# Substitutions at the interface of a minibinder with the aldolase YagE

The target was a segment of YagE, a probable 2-keto-3-deoxy-galactonate aldolase from Enterobacterales, and the binder was a 74-residue miniprotein. All structures and effects on binding were computed, and none was tested experimentally.

Target sequence: MADLNKFRGVFPPVPTIFDTNGQLDTPGNGRLIDKLVDDGVDGMLILGSGGEFCHMPKEQRFEVAEFAVKHIAGRVPVLLGISSPSTQEVIEFGLHADKLGVDAVLVLNPYYALLNDDFIYHHFRTVAENICSPVILYNFPALTGQRYQR

Starting design: SKKKPKPLIMIIEVEDMAAARRMVELVLEEIENAPPDDFGFKDFPMIQIIDEYGVELAEIVIDEDGNPTVTYND

Computed backbone of the complex, before any changes:
Amino acid sequence: MADLNKFRGVFPPVPTIFDTNGQLDTPGNGRLIDKLVDDGVDGMLILGSGGEFCHMPKEQRFEVAEFAVKHIAGRVPVLLGISSPSTQEVIEFGLHADKLGVDAVLVLNPYYALLNDDFIYHHFRTVAENICSPVILYNFPALTGQRYQR
Amino acid sequence: SKKKPKPLIMIIEVEDMAAARRMVELVLEEIENAPPDDFGFKDFPMIQIIDEYGVELAEIVIDEDGNPTVTYND
């Protein structure tokens, strides 16, 4: 691997702040990102929380990703969450991430497909084959074997 | 010109070094027993095993021929 060291260290998941009208709170998100950079984090995970992004319309996920990458402005590495139960939707988010120039994308296991290992492997392989950014697959019980449940 | 392959990385979180050793054994067994054309662990050039704090406990690197090399960070 040419350079895995850039993924070492503290990559806090950055929560997304919306105003009372449901619009992205640009000043609030900007201050949070600046604070994290000033605190010396090694990078940031944007849209990494399933509880957060599973309730966002696709257009909001694009908006959040675009704002965060632009505001970070290369001060630290960016890991962008692109998870979705739909392989096609993950690819769409991943192609958008390619345009933004993120350092890597994070793909979590689709929850409803945990009983079909071949589907899960096909999902990840298909995503990786259709985007240019490095892909990180995280901690899936189905991929770690049905005999180990941690 | 040609589309370059991108890194494909798997991260597996376990409790401690003992769990990491058990996970490495499971991964290596699955690589050895997997049918040649099935997608699986052998298709990941890098598999990292970390604890809940993100500290790397073990690393499995899989070369072009599908041969794994294990490193423990004990």

In the starting model, the binder's first strand paired with the target strand running from V135 to N139. The binder's N-terminal loop lay against target A128, I131 and C132, its helix reached target T144, R147 and Y148, and its second strand touched target L4 and Y138.

Each design was made from, and compared with, the best one so far, called the reference. All substitutions were in the binder. Residues numbered above 100 belong to the target, and lower-numbered target residues are identified as such.

## The paired strand and its neighbors

The first design combined K3R, in the N-terminal loop, with L8M, in the first strand. K3 had grazed E129, N130 and I131, and L8 had grazed target M1, A128 and V135. In this variant, the interaction was predicted to be preserved, and the reference was kept. R3 hydrogen-bonded to the E129 backbone, without evident benefit, while M8 only brushed V135.

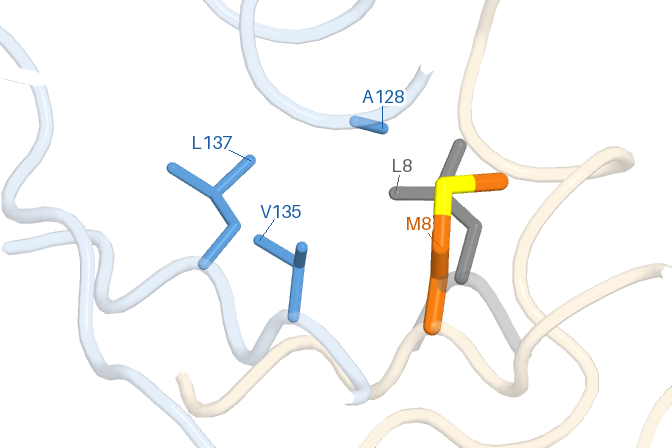
L8M near target A128, V135 and L137, with the old side chain gray, the new one orange and target residues blue. Here and below, any dashes link polar atoms that lie close in one sampled model; the discussion ignores those that don't recur across predictions.

L8F, E13R and F44Y altered the lightly engaged L8, the strand residue E13, which hydrogen-bonded to Y138, and the loop residue F44, which rested on L137. There was reason to expect weaker binding, and the design was set aside. It could not be placed reliably on the target. Extra bulk at position 8 or a hydroxyl beside L137 may have fitted poorly.

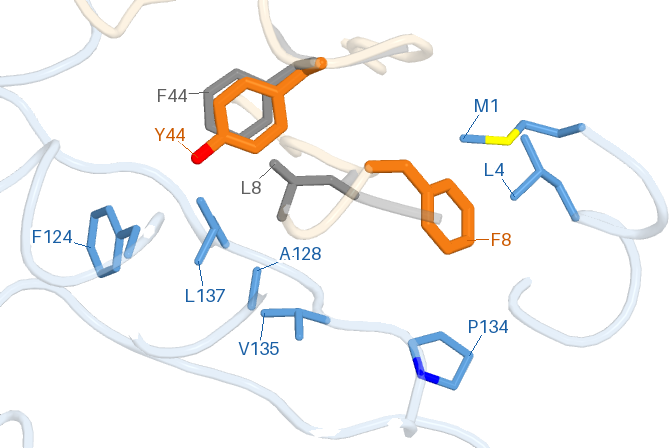
L8F and F44Y, overlaid on the reference pose, near target F124, A128, V135 and L137.

I12M and E13R changed adjacent strand residues that had contacted T144 and Y138, respectively. The pair made no appreciable difference to predicted complex formation and was not adopted. M12 barely reached N139, and R13 lost the hydrogen bond to Y138. Arginine at this position was thus probably not the sole cause of the preceding loss.

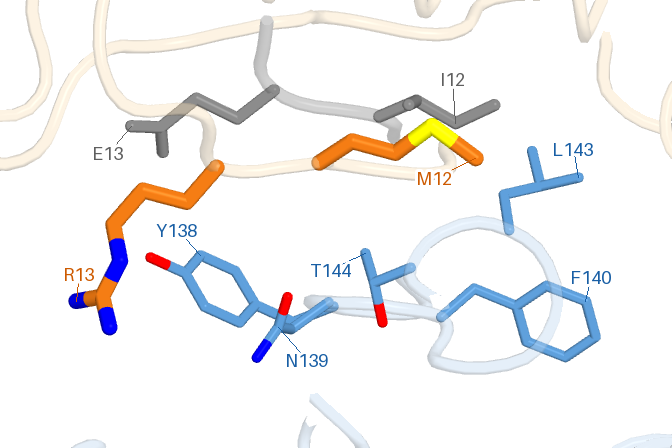
I12M and E13R beside target Y138, N139 and T144.

K6R and I9M came next. K6 had hydrogen-bonded to the backbone of A128 and I131, while I9 had touched target L4 and paired with V135 and L137. Modeling suggested that the binder retained its affinity, and the reference stood. In a shifted pose, R6 had no stable contact, but M9 kept the strand pairing and met I136. New contacts from binder L8 and M10 may have offset the loss.

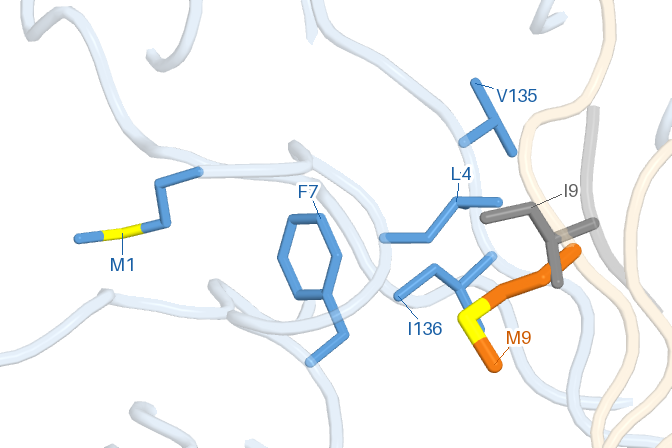
I9M among target L4, F7, V135 and I136.

L8E was combined with L26F, at a helix position that had just reached Y148. In this variant, the modeled interaction was weakened, and the design was dropped. No reliable pose emerged. A charge near the nonpolar A128 and V135 was a plausible cause, although L26F could have contributed.

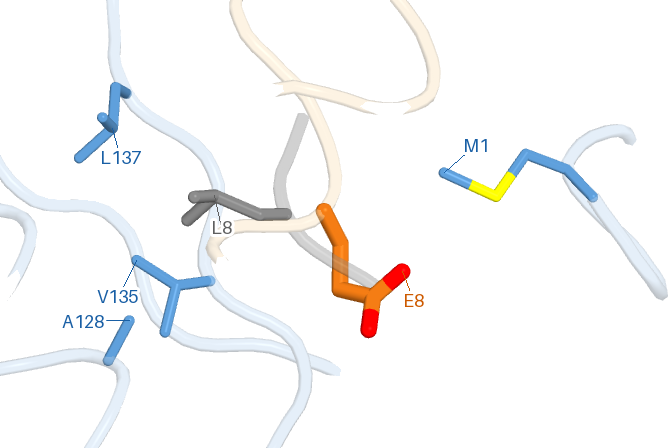
L8E, overlaid on the reference pose, near target A128, V135 and L137.

## The loops and the third strand

F41V shortened a loop side chain that had rested on L143 and T144, and V61L changed a third-strand residue with no stable target contact. Together they were expected to strengthen binding, and the design became the reference. The pose shifted, leaving V41 lightly against L115 and L61 still out of contact. Removing the ring may have let the binder settle differently, but the contacts did not explain the gain.

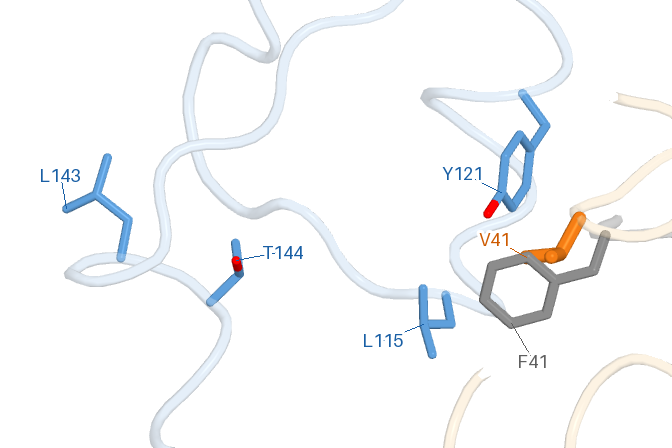
F41V with target L115, Y121, L143 and T144.

K4M and P7I, in the N-terminal loop, accompanied E30M, in the helix. K4 had lacked a stable contact, P7 now only grazed F124 and V135, and E30 grazed L115 and N116. The predicted consequence for complex formation was a gain, and all three were carried forward. The pose moved again. M4 lay on A128, M30 brushed Y121, and I7 met target D3, F7 and P134 while forming a backbone hydrogen bond with V135. Added nonpolar contact and longer strand pairing probably helped, although no substitution could be credited alone.

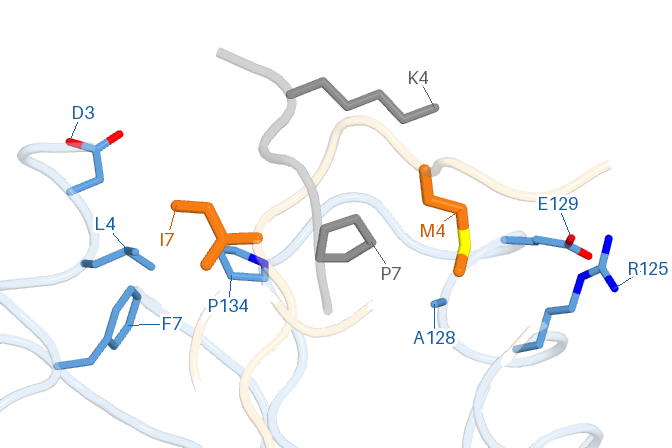
P7I and K4M near target F7, A128, E129 and P134.

P45D changed a loop residue that barely touched target L4, and E59D shortened a third-strand residue that formed a salt bridge with target R8. Modeling suggested that the binder gained affinity, making this the new reference. Both positions kept essentially the same contacts. Binder L8 now packed against V135, so the benefit may have been indirect.

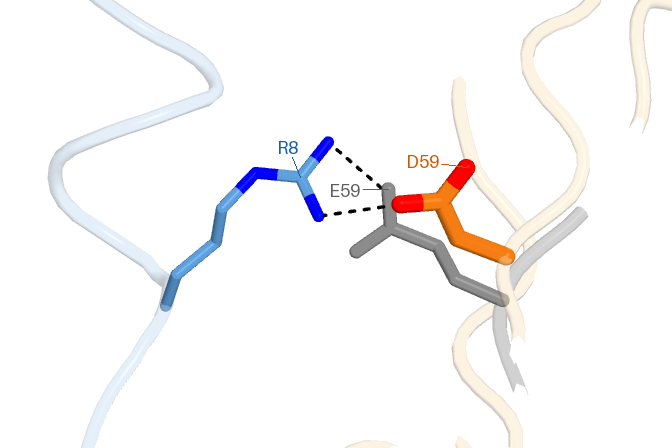
E59D beside target R8.

The next design carried K6P, E13D and D45P. K6 had hydrogen-bonded to the A128 and I131 backbone, E13 had engaged Y138 through P141, and D45 had grazed target L4. The interaction was predicted to be greatly weakened, and the reference was kept. P6 touched A128 and V135 but, lacking an amine, lost the hydrogen bonds. The shorter D13 retained only its bond to Y138, and binder I11 lost a hydrogen bond to N139. P45 still grazed target L4. Loosening both ends of the paired strand probably accounted for much of the loss.

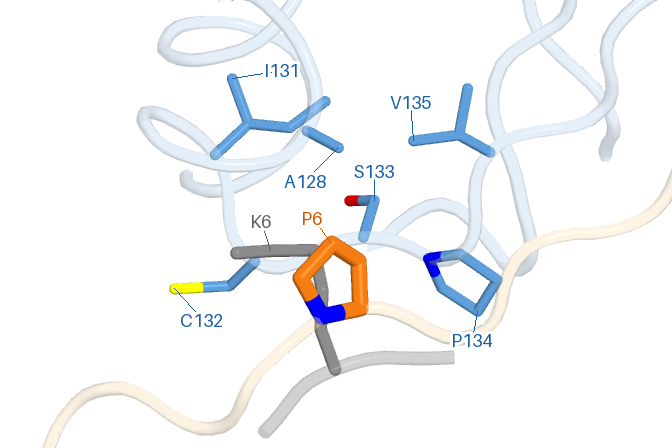
K6P against target A128, I131, C132 and V135.

I7P and D59E restored starting residues, alongside D45N. I7 had contacted target L4, F7, P134 and V135, D45 had grazed target L4, and D59 had paired with target R8. There was reason to expect stronger binding, and the design became the reference. P7 and E59 preserved their predecessors' contacts, while N45 packed against target L4, although binder E56 lost a salt bridge to target R8. A neutral amide may have suited the leucine better than a carboxylate, and proline may have steadied the entry into the strand.

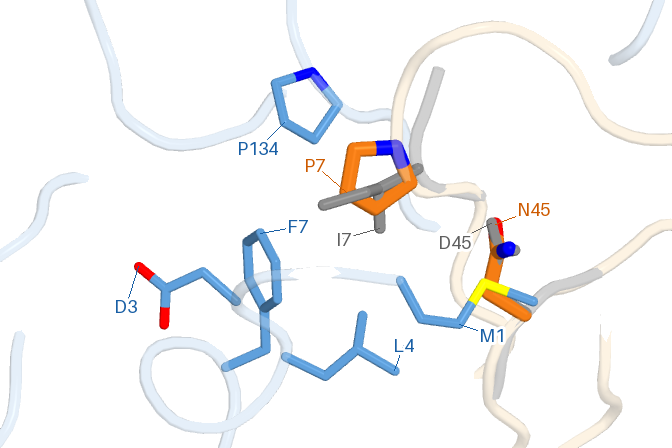
I7P and D45N near target L4, F7 and P134.

## The strand entry and the L115 patch

P7I was then paired with L8M. P7 had contacted target L4, F7, P134 and V135, and L8 had rested on F124 and V135. The computed consequence was a loss of binding, and the pair was not retained. I7 additionally reached target A2, but M8 lost V135. In this pose, the branched leucine may have fitted better than the more flexible methionine.

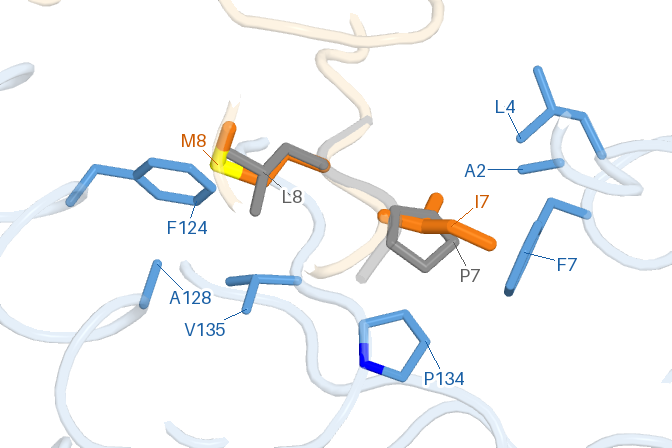
P7I and L8M near target F7, F124, P134 and V135.

The same two substitutions were combined with E56L, at a loop position without stable target contact. Modeling suggested that the binder lost affinity, leaving the reference unchanged. L56 remained out of contact, and M8 exchanged F124 for A128. In the shifted pose, binder I12 and M23 also left L115, which probably contributed.

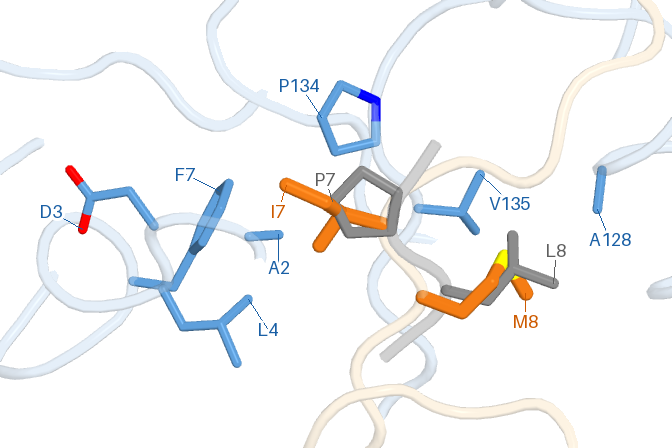
P7I and L8M with target L4, F7, A128 and V135.

M10L and M30E altered two methionines lying against L115, of which M10, in the strand, also touched Y121, and M30 also touched N116. In this variant, the predicted interaction was weakened, and neither was kept. L10 contacted L137 instead, and E30 only grazed its partners. Although binder V27 and V41 gained contact with L115, the methionines appeared to cover this nonpolar patch better.

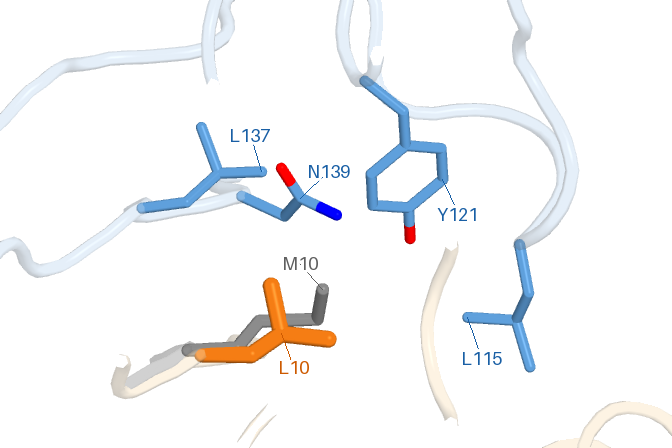
M10L among target L115, Y121 and L137.

L8M, at the position facing F124 and V135, was next combined with R22E, at a helix position with no stable target contact. Binding was expected to be weaker, so the reference stood. M8 kept both partners and added A128, while E22 stayed out of contact. These contacts did not explain the decline.

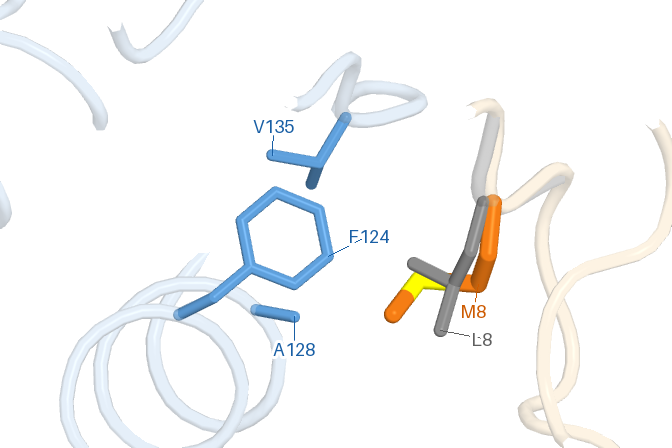
L8M facing target F124, A128 and V135.

P7I, E56L and E59D changed the proline on target L4, F7 and P134, the unengaged E56, and the salt-bridge partner of target R8. The predicted effect on complex formation was a loss, and the design was discarded. D59 kept the bridge and L56 brushed target R8, but I7 left target L4 and F7 while reaching target A2. Binder M4 also left A128 and E129, suggesting a less well seated N-terminal loop.

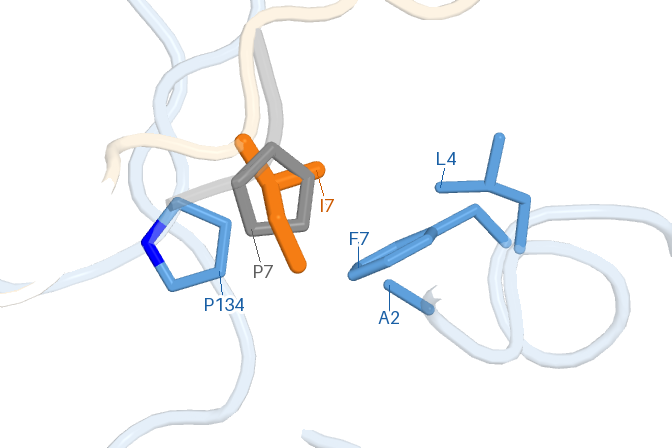
P7I near target A2, L4, F7 and P134.

L8M and M30E changed the residues resting on F124 and V135 and on L115 and N116, respectively. Modeling again suggested reduced affinity, and the reference was retained. M8 added A128, but E30 made only glancing contacts, and binder M4, I12 and V41 each lost a partner. As before, glutamate seemed a poor match for L115.

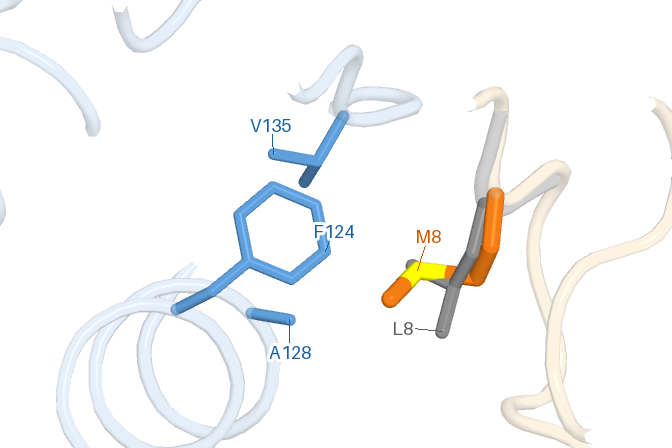
L8M beside target F124, A128 and V135.

## The Y138 region and the second strand

M10I, E13L and N45W replaced residues that had contacted L115 and Y121, Y138 through P141, and target L4, respectively. The interaction was predicted to be greatly weakened, and the design was set aside. No dependable pose was found. Leucine could not hydrogen-bond to Y138, but that bond had been lost earlier without evident cost, so the shape of I10 or the bulk of W45 may also have mattered.

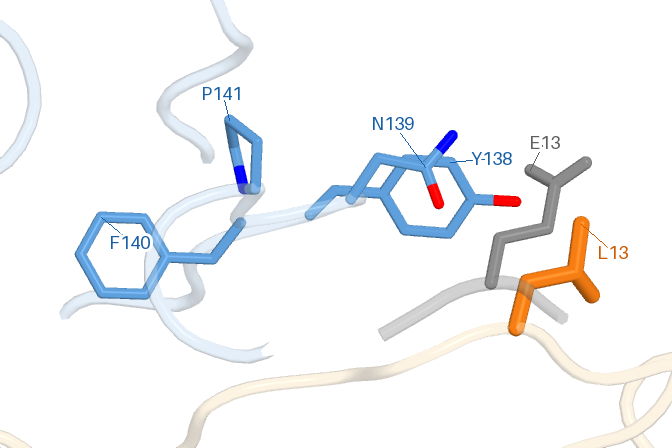
E13L near target Y138, N139, F140 and P141.

I11N, E13F and M46V followed. I11 had lain on I136 and Y138 within the paired strand, E13 had bonded to Y138, and M46, in the second strand, had touched target L4. There was reason to expect much weaker binding, and none was adopted. The binder again had no reliable placement. A polar residue facing I136, together with a shorter side chain at target L4, probably removed useful nonpolar contact.

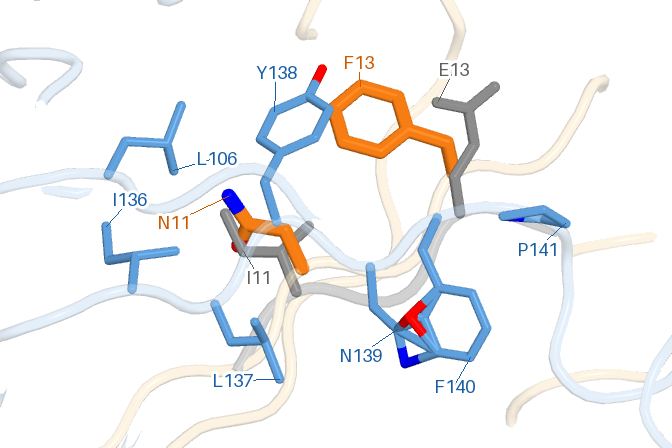
I11N and E13F along target I136, L137, Y138 and N139.

M30T and Q48I changed the methionine on L115 and N116 and a second-strand glutamine that hydrogen-bonded to the backbone of target F7. The computed consequence was a large loss of binding, and the reference stood. The short T30 barely reached L115, and I48, unable to form that side-chain hydrogen bond, had no stable contact. Binder K6, P7 and I11 also lost interactions, suggesting that the disturbance spread along the interface.

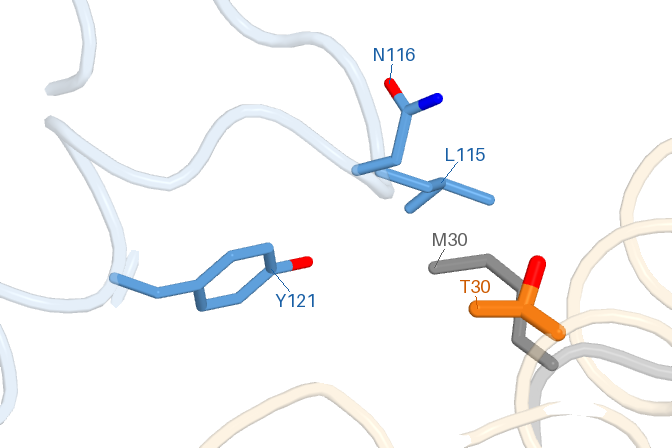
M30T near target L115, N116 and Y121.

## The resulting interface

The best design was the one obtained with I7P, D45N and D59E. It differed from the start by K4M, E30M, F41V, P45N and V61L and was predicted to bind far better, with a confidently modeled interface.

Best design: SKKMPKPLIMIIEVEDMAAARRMVELVLEMIENAPPDDFGVKDFNMIQIIDEYGVELAEILIDEDGNPTVTYND

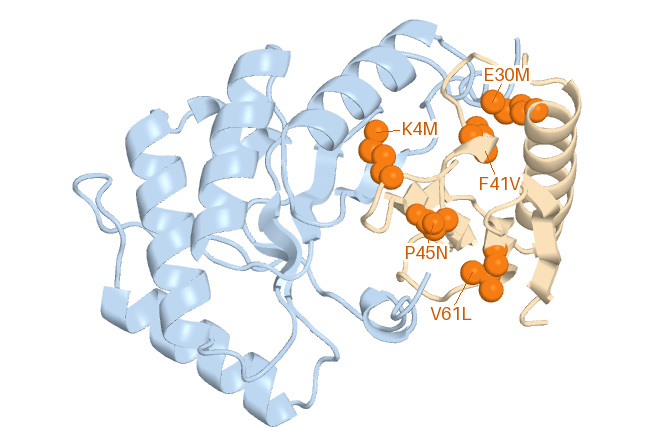
The whole final complex, with the target pale blue, the binder pale orange and side chains differing from the start as orange spheres.

The predictions favored a binder that paired its residues 7 to 13 with target V135 to N139 and covered the nonpolar surfaces on both sides. On one side, binder L8, M10, I12, M23, M30, F39, V41 and F44 together covered target L115, Y121, F124 and V135. On the other, binder I9 and I11 faced target I136, while P7, N45 and M46 met target L4. Binder M4 added contact at target A128. The favored polar contacts ran from binder K6 to the A128 and I131 backbone, E13 to Y138, Q48 to the backbone of target F7, and an acidic residue at 59 to target R8.

Because substitutions always came in groups, the preferences at single positions remain inferences. The predictions leaned toward leucine at 8, methionine at 10 and 30, a small nonpolar residue at 41 and, in the final pose, proline at 7. They argued against proline at 6, a charge or ring at 8, a polar residue at 11, a short or acidic residue at 30, and nonpolar replacements at 13 or 48.